Recognition of a YggU-like protein by a small helical binder

The target, a YggU-like protein from Sordariales, presents a surface of strand edges and faces bordered by loops and short stretches of helix. A 68-residue minibinder covers this patch with two of its helices and a long loop. All structures and effects on binding described here come from a model's predictions, and none from an experiment.

Target sequence: MSTQRALWFVASKASKKPSPQGTQGGTIYIHCHVKPGASKNREGVTSITDEAVEICVAAQAKEGEANKAVVKVLSEALNLPKSNLEITQGLKSRAKTIAVAAPGSWVGGSGGEAECLERVKTHLNKATEA

Starting binder sequence: PDYEALFERMKGMSDEEIEAALQDPEIKRGMRAFMARRMAAAGRPPINPNPEEWSDDTLLYYILYGLD

Predicted starting complex, target first:
Amino acid sequence: MSTQRALWFVASKASKKPSPQGTQGGTIYIHCHVKPGASKNREGVTSITDEAVEICVAAQAKEGEANKAVVKVLSEALNLPKSNLEITQGLKSRAKTIAVAAPGSWVGGSGGEAECLERVKTHLNKATEA
Amino acid sequence: PDYEALFERMKGMSDEEIEAALQDPEIKRGMRAFMARRMAAAGRPPINPNPEEWSDDTLLYYILYGLD
């Protein structure tokens, strides 16, 4: 039985091998659990485990309000535009997968995937403290 | 089929009605191609530029929110 990971990176599907050109080369995926119905001033990333990022939103569980709120919370936490984010699984579920287009500066170093994922963890941990 | 007109009609549909329409594989394939072009033309290119690789939830997300 496979174990769900909270964060992972997938290289660009246009190339099956890492590109030496150092441009944007992939997508970050975040598995999150969304708790709806929080007060507005409590929206945010509440904790991070190996299996999921826990997020509270004020919107009701139903439909597009929760989806928009999750994208907003993660956009603000990562300091990336909402257009860098989309939901790829779980539109009607509290367990959602979000794809994040990684900025080239997050991936272009010699560390690649590992550096990108550490940068994401740093942003999310800081957001948890806010 | 006129996918621009279908997209405009989908704006008035519930999520469930859109999902039902997308069960037709020809409609799903056409909407994938249309949404990729439409979003790129609006300056909002999809994260994965290959619409054949999108999940069904990605396609639905784009129909509902991709041009907001």
């Amino acid at each position: 039985m496979s174990t769900q990971r909270a964060l992972w990176f997938v290289a660009s599907k246009a190339s099956k091998k890492p590109s030496p050109q150092g441009t944007q080369g992939g997508t970050i995926y975040i598995h999150c659990h969304v708790k709806p119905g929080a007060s507005k001033n409590r929206e945010g990333v509440t904790s991070i485990t190996d299996e999921a990022v826990e997020i509270c939103v004020a919107a009701q569980a139903k439909e597009g309000e929760a989806n928009k709120a999750v994208v907003k919370v993660l956009s603000e936490a990562l300091n990336l535009p909402k257009s860098n984010l989309e939901i790829t699984q779980g539109l009607k579920s509290r367990a959602k997968t979000i794809a994040v287009a990684a900025p080239g500066s997050w991936v272009g170093g010699s560390g690649g995937e590992a550096e990108c994922l550490e940068r994401v963890k740093t942003h999310l941990n800081k957001a948890t403290e806010a | 089929p006129d996918y621009e007109a279908l997209f405009e009609r989908m704006k008035g549909m519930s999520d469930e009605e859109i999902e039902a329409a997308l069960q037709d594989p020809e409609i799903k394939r056409g909407m994938r191609a249309f949404m990729a072009r439409r979003m790129a033309a609006a300056g909002r290119p999809p994260i994965n530029p290959n619409p054949e690789e999108w999940s069904d939830d990605t396609l639905l997300y784009y129909i509902l929110y991709g041009l907001d």

In the starting design, the binder's loop sets I47 against the target's strands. Its fourth helix lays Y61 against target V71, E86, I87 and L91, and Y65 against N67 and K68. From its second helix, E16 and E19 form salt bridges with target K92. Every substitution below is in the binder, and each candidate is built on and compared with the best design so far.

The first candidate, I47L, scores below the starting design. Isoleucine rests against target T27, L85, E86, A99, V100 and A101, whereas leucine loses T27 and L85. The two side chains are the same size, so the difference probably lies in where they branch.

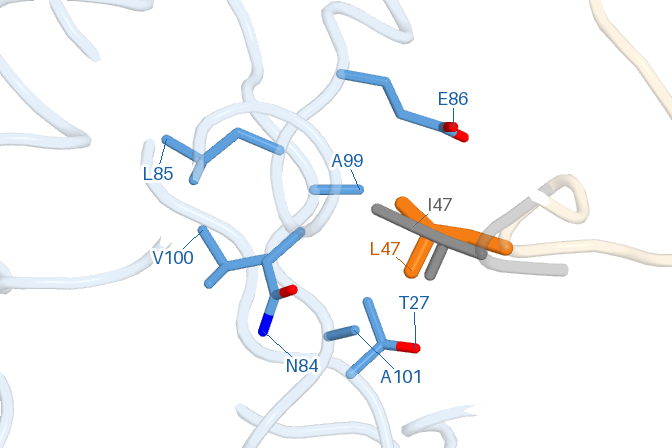
Binder I47L near target T27, L85, E86 and A99 to A101, with the old side chain gray, the new one orange and the target's residues blue. Only one of the repeated predictions is pictured each time, with dashes for its possible hydrogen bonds; the discussion ignores those that don't recur across predictions.

D15S scores above the starting design. The aspartate in the second helix only grazes target E63, while serine makes a hydrogen bond to it. A neutral donor plausibly suits this acidic neighbor better than another negative charge does. S15 is carried forward.

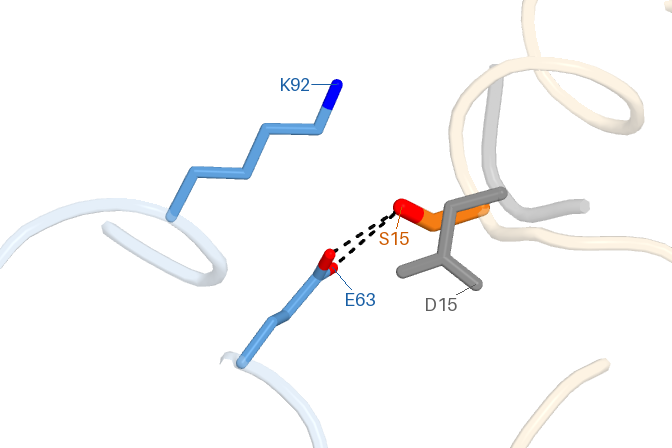
Binder D15S with target E63 and K92.

With N48E, the score falls far below that of the best design so far. The loop asparagine has no steady partner. Glutamate gains a hydrogen bond to target Y29, but also brings its charge close to target E86, and repulsion may outweigh the new bond. Elsewhere, binder I47 trades target V100 for N84, and binder Y65 loses a hydrogen bond to target N67.

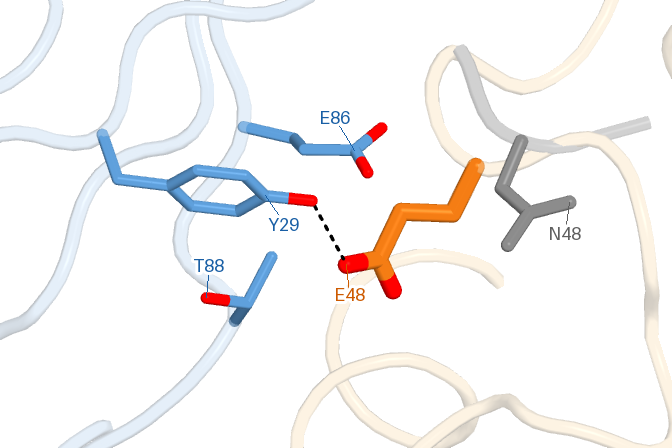
Binder N48E with target Y29, E86 and T88.

I47V is inferior by the score. Valine keeps target E86 and A101 and touches N84, but gives up T27, L85, A99 and V100. It branches as isoleucine does but is a carbon shorter, and seems unable to span the site.

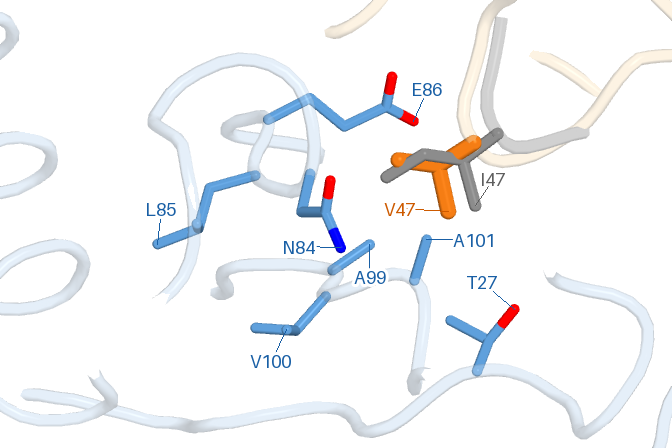
Binder I47V with target T27, N84 to E86 and A99 to A101.

The candidate with S15K scores far below the best design so far. Lysine replaces the serine's hydrogen bond with a salt bridge to target E63, while neighboring binder E16 loses its bridge to target K92. An attractive charge pair at one position evidently need not improve the interface as a whole.

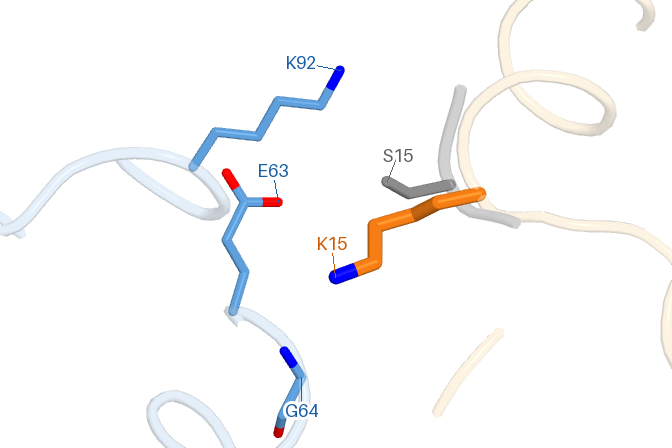
Binder S15K with target E63, G64 and K92.

D57V is also far inferior by the score. In the fourth helix, the aspartate lies against target Q89 and L91 and hydrogen-bonds to the backbone of G90. Valine touches T88 and Q89, losing both L91 and the hydrogen bond. Its hydrocarbon side chain cannot accept a bond from the loop backbone, which likely accounts for much of the drop.

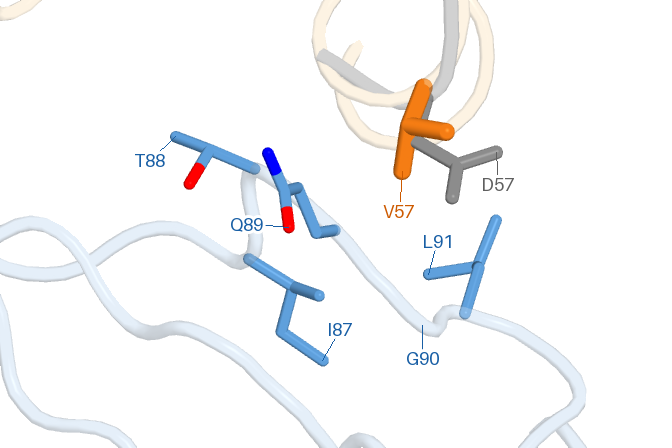
Binder D57V with target I87, T88, Q89, G90 and L91.

L60Y and Y62K, made together, give a candidate that scores above the best design so far. Tyrosine at 60 leans on target L91, as leucine did. At 62, a tyrosine that touches and hydrogen-bonds to target E86 gives way to a lysine that forms a salt bridge with it. The gain comes despite the loss of the bridge from binder E16 to target K92 and of the contact between binder I47 and target V100. The new charge pair is an appealing explanation, but neither substitution is tested alone. Both are kept.

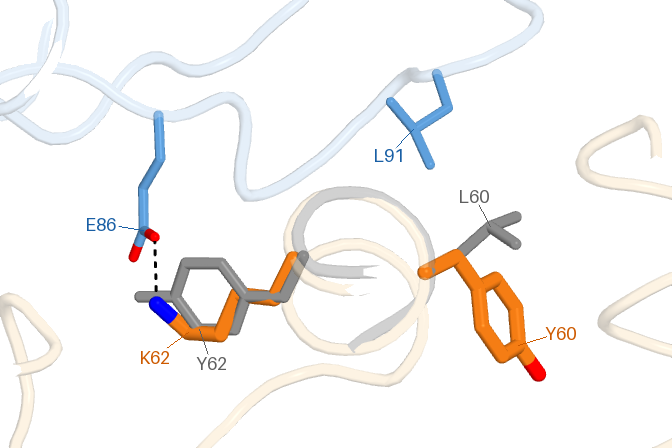
Binder L60Y and Y62K with target L91 and E86.

Made on this updated design, I47V again scores lower. Here isoleucine contacts target L85, E86 and A101, and valine retains only E86 and A101. The shorter side chain thus loses L85 in both backgrounds.

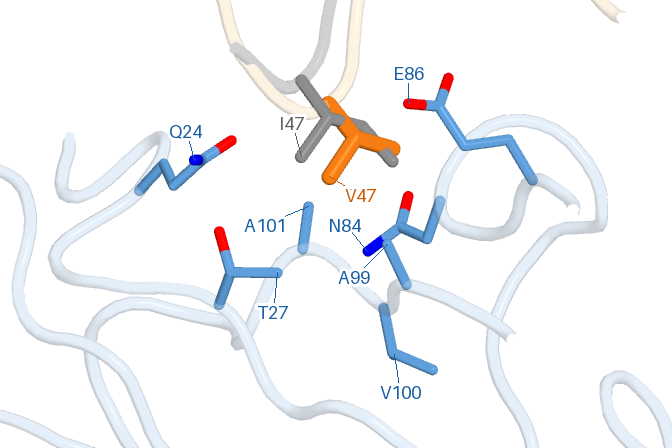
Binder I47V with target Q24, T27, N84, E86 and A99 to A101.

N48E, applied to the same design, is superior by the score. Where asparagine has no lasting contact, glutamate hydrogen-bonds to target Y29 and also lies against it. Binder P45 gains contact with target S83 and binder P46 with target Q21, and the bridge from binder E16 to target K92 returns.

The glutamate is still close to target E86, so why does a substitution that cost so much earlier now help? The two backgrounds differ only by L60Y and Y62K. A reasonable inference is that binder K62, paired with E86, offsets its charge and makes a second acid tolerable nearby. E48 is carried forward.

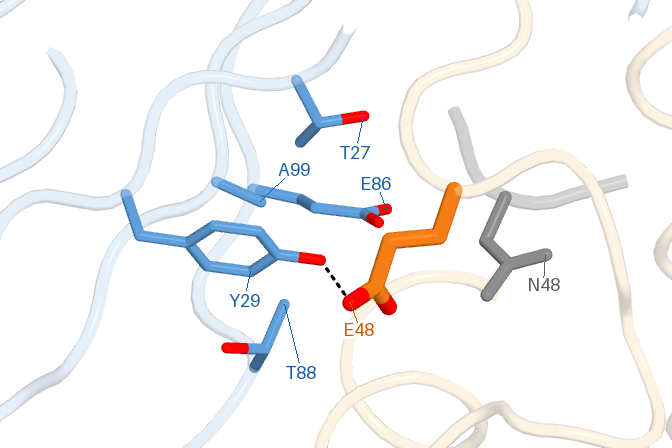
Binder N48E with target T27, Y29, E86, T88 and A99.

The pair P1M and E48N scores below the best design so far. Neither proline nor methionine at the binder's first position has a steady target contact. Returning to asparagine at 48 removes the interactions with target Y29, and binder P45 and P46 lose their hold on target S83, Q21 and G22. This largely reverses the preceding gain and points to position 48, although an effect of P1M cannot be excluded.

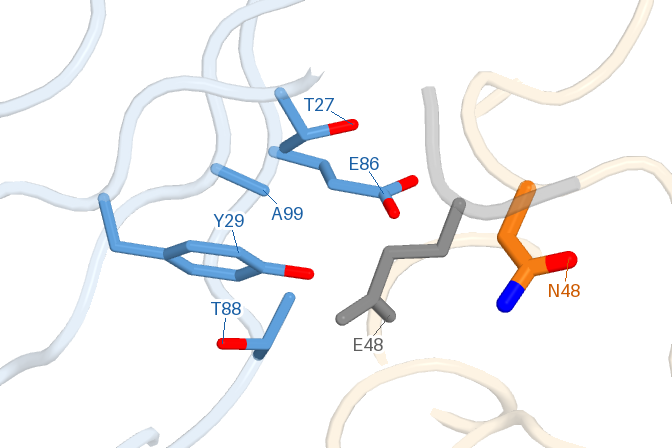
Binder E48N with target T27, Y29, E86, T88 and A99.

Combining E48M with Y61D yields a far inferior score. The model cannot place this binder with confidence, so only the old contacts offer clues. Methionine cannot reproduce the glutamate's hydrogen bond to target Y29. Aspartate at 61 replaces an aromatic ring that lay against target V71, I87 and L91 with a small charged group, at a site that also borders E86. Either change could be damaging, and their shares cannot be separated.

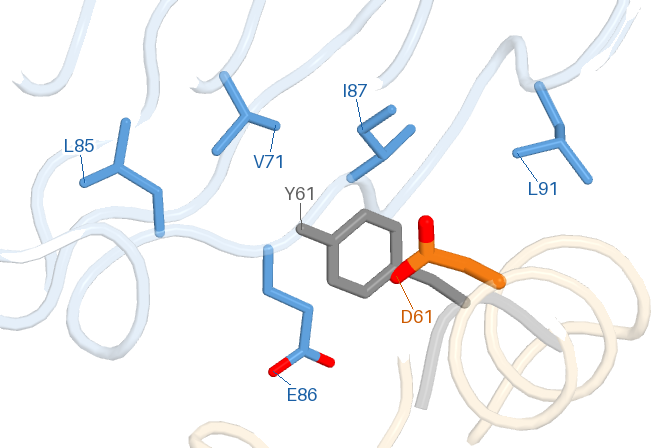
Binder Y61D with target V71, L85, E86, I87 and L91.

A40Y scores lower than the best design so far. The alanine in the third helix just brushes target Q21, and tyrosine finds no stable partner. Binder P45 and P46 again lose target S83, Q21 and G22, suggesting that the added bulk disturbs the seating of the loop.

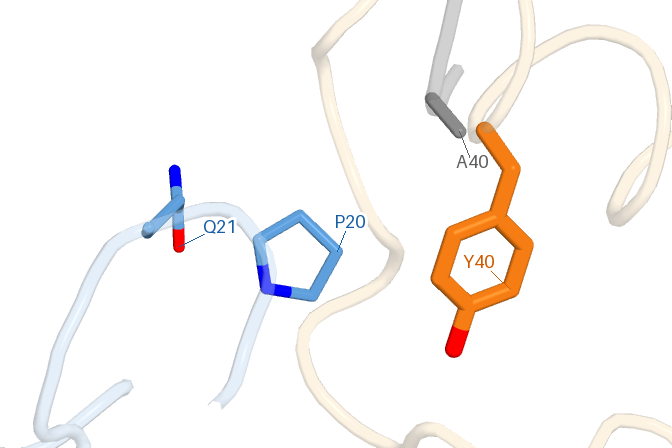
Binder A40Y with target P20 and Q21.

The I47N candidate is far inferior by the score. In the best design so far, the isoleucine is modelled against target N84, L85, E86, A99, V100 and A101, with a backbone hydrogen bond to T27. With asparagine, no reliable binding arrangement emerges. A polar amide is probably a poor replacement on this largely nonpolar patch, where even leucine and valine fall short.

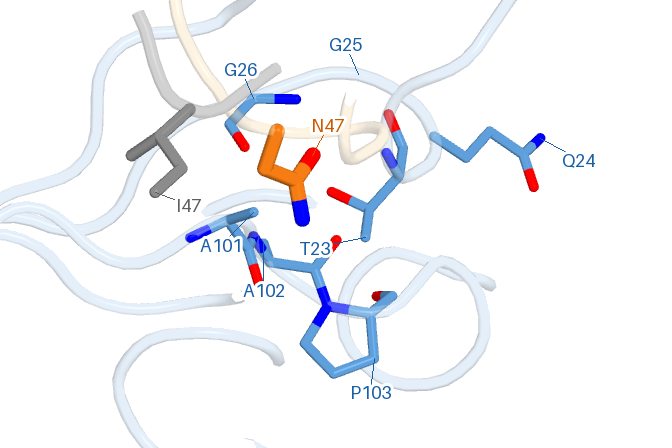
Binder I47N, with the variant laid onto the earlier design's pose, beside target T23 to G26 and A101 to P103.

K62E likewise scores far below the best design so far. The lysine forms a salt bridge with target E86, while the glutamate variant has no dependable placement. Reversing the charge would gather binder E62, binder E48 and target E86 in one region without the compensating lysine. This supports the idea that K62 balances the local charge.

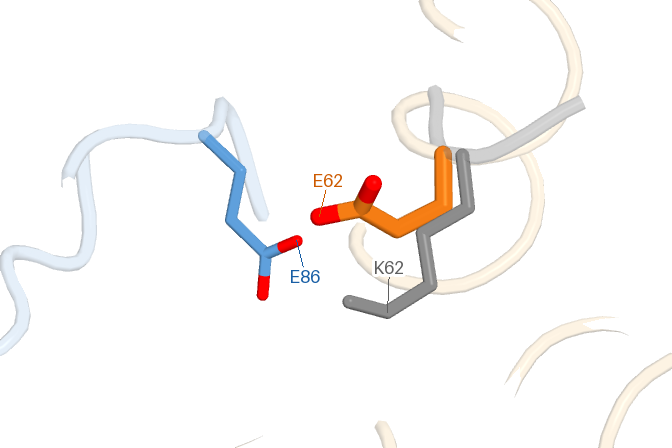
Binder K62E, with the variant laid onto the earlier design's pose, beside target E86.

S15K, made on the current background, is inferior by the score. The serine's hydrogen bond to target E63 disappears, and this time lysine lies against target L91 and K92 instead of pairing with E63. Binder P46 also loses target Q21 and G22. Lysine trails serine in both of its modelled placements, so a small neutral donor appears to fit best among the residues tried.

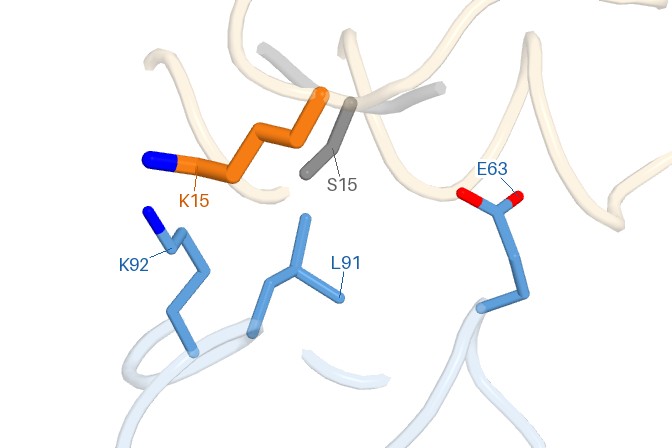
Binder S15K with target E63, L91 and K92.

N50Y gives a score far below that of the best design so far. Neither residue has a steady target contact at this loop position, yet the binder shifts on the target, separating binder E16 from target K92 and binder P45 from target S83. Direct contacts at 50 do not explain the result, though the asparagine may help to shape the loop.

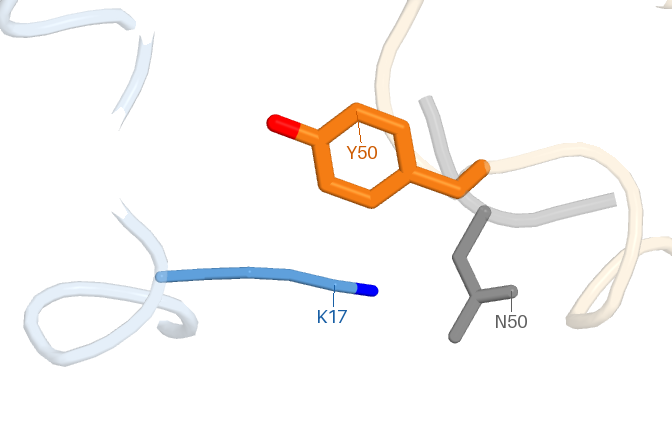
Binder N50Y near target K17, with the old binder laid onto the new pose.

The best design overall carries D15S, N48E, L60Y and Y62K. It scores far above the starting design, and its interface is predicted with confidence.

Final binder sequence: PDYEALFERMKGMSSEEIEAALQDPEIKRGMRAFMARRMAAAGRPPIEPNPEEWSDDTLYYKILYGLD

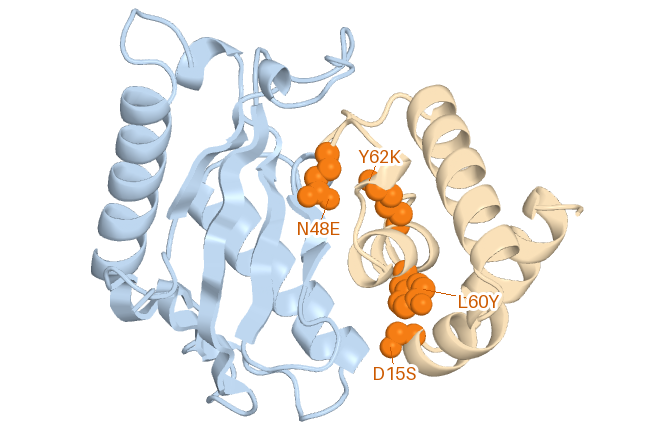
The whole final complex, with the target pale blue, the binder pale orange and the side chains that differ from the start as orange spheres.

For this target, the predictions favor isoleucine at binder position 47, spanning the patch formed by target L85, E86 and A99 to A101. They favor aspartate at 57 to hydrogen-bond with the target backbone around G90, and a small donor such as serine at 15 for target E63. Lysine at 62 pairs with target E86, and glutamate at 48 engages target Y29, but that glutamate helps only in the background containing Y60 and K62. The modelled interface also rests on binder Y60 and Y61 against target L91 and on binder E16 and E19 beside target K92, although none of these is varied alone.

The predictions disfavor a shorter, differently branched or polar side chain at 47, valine at 57, lysine at 15, and uncompensated negative charge near target E86. They also disfavor tyrosine at 40 or 50, where the original residues scarcely meet the target but the bulky replacement is accompanied by lost contacts elsewhere.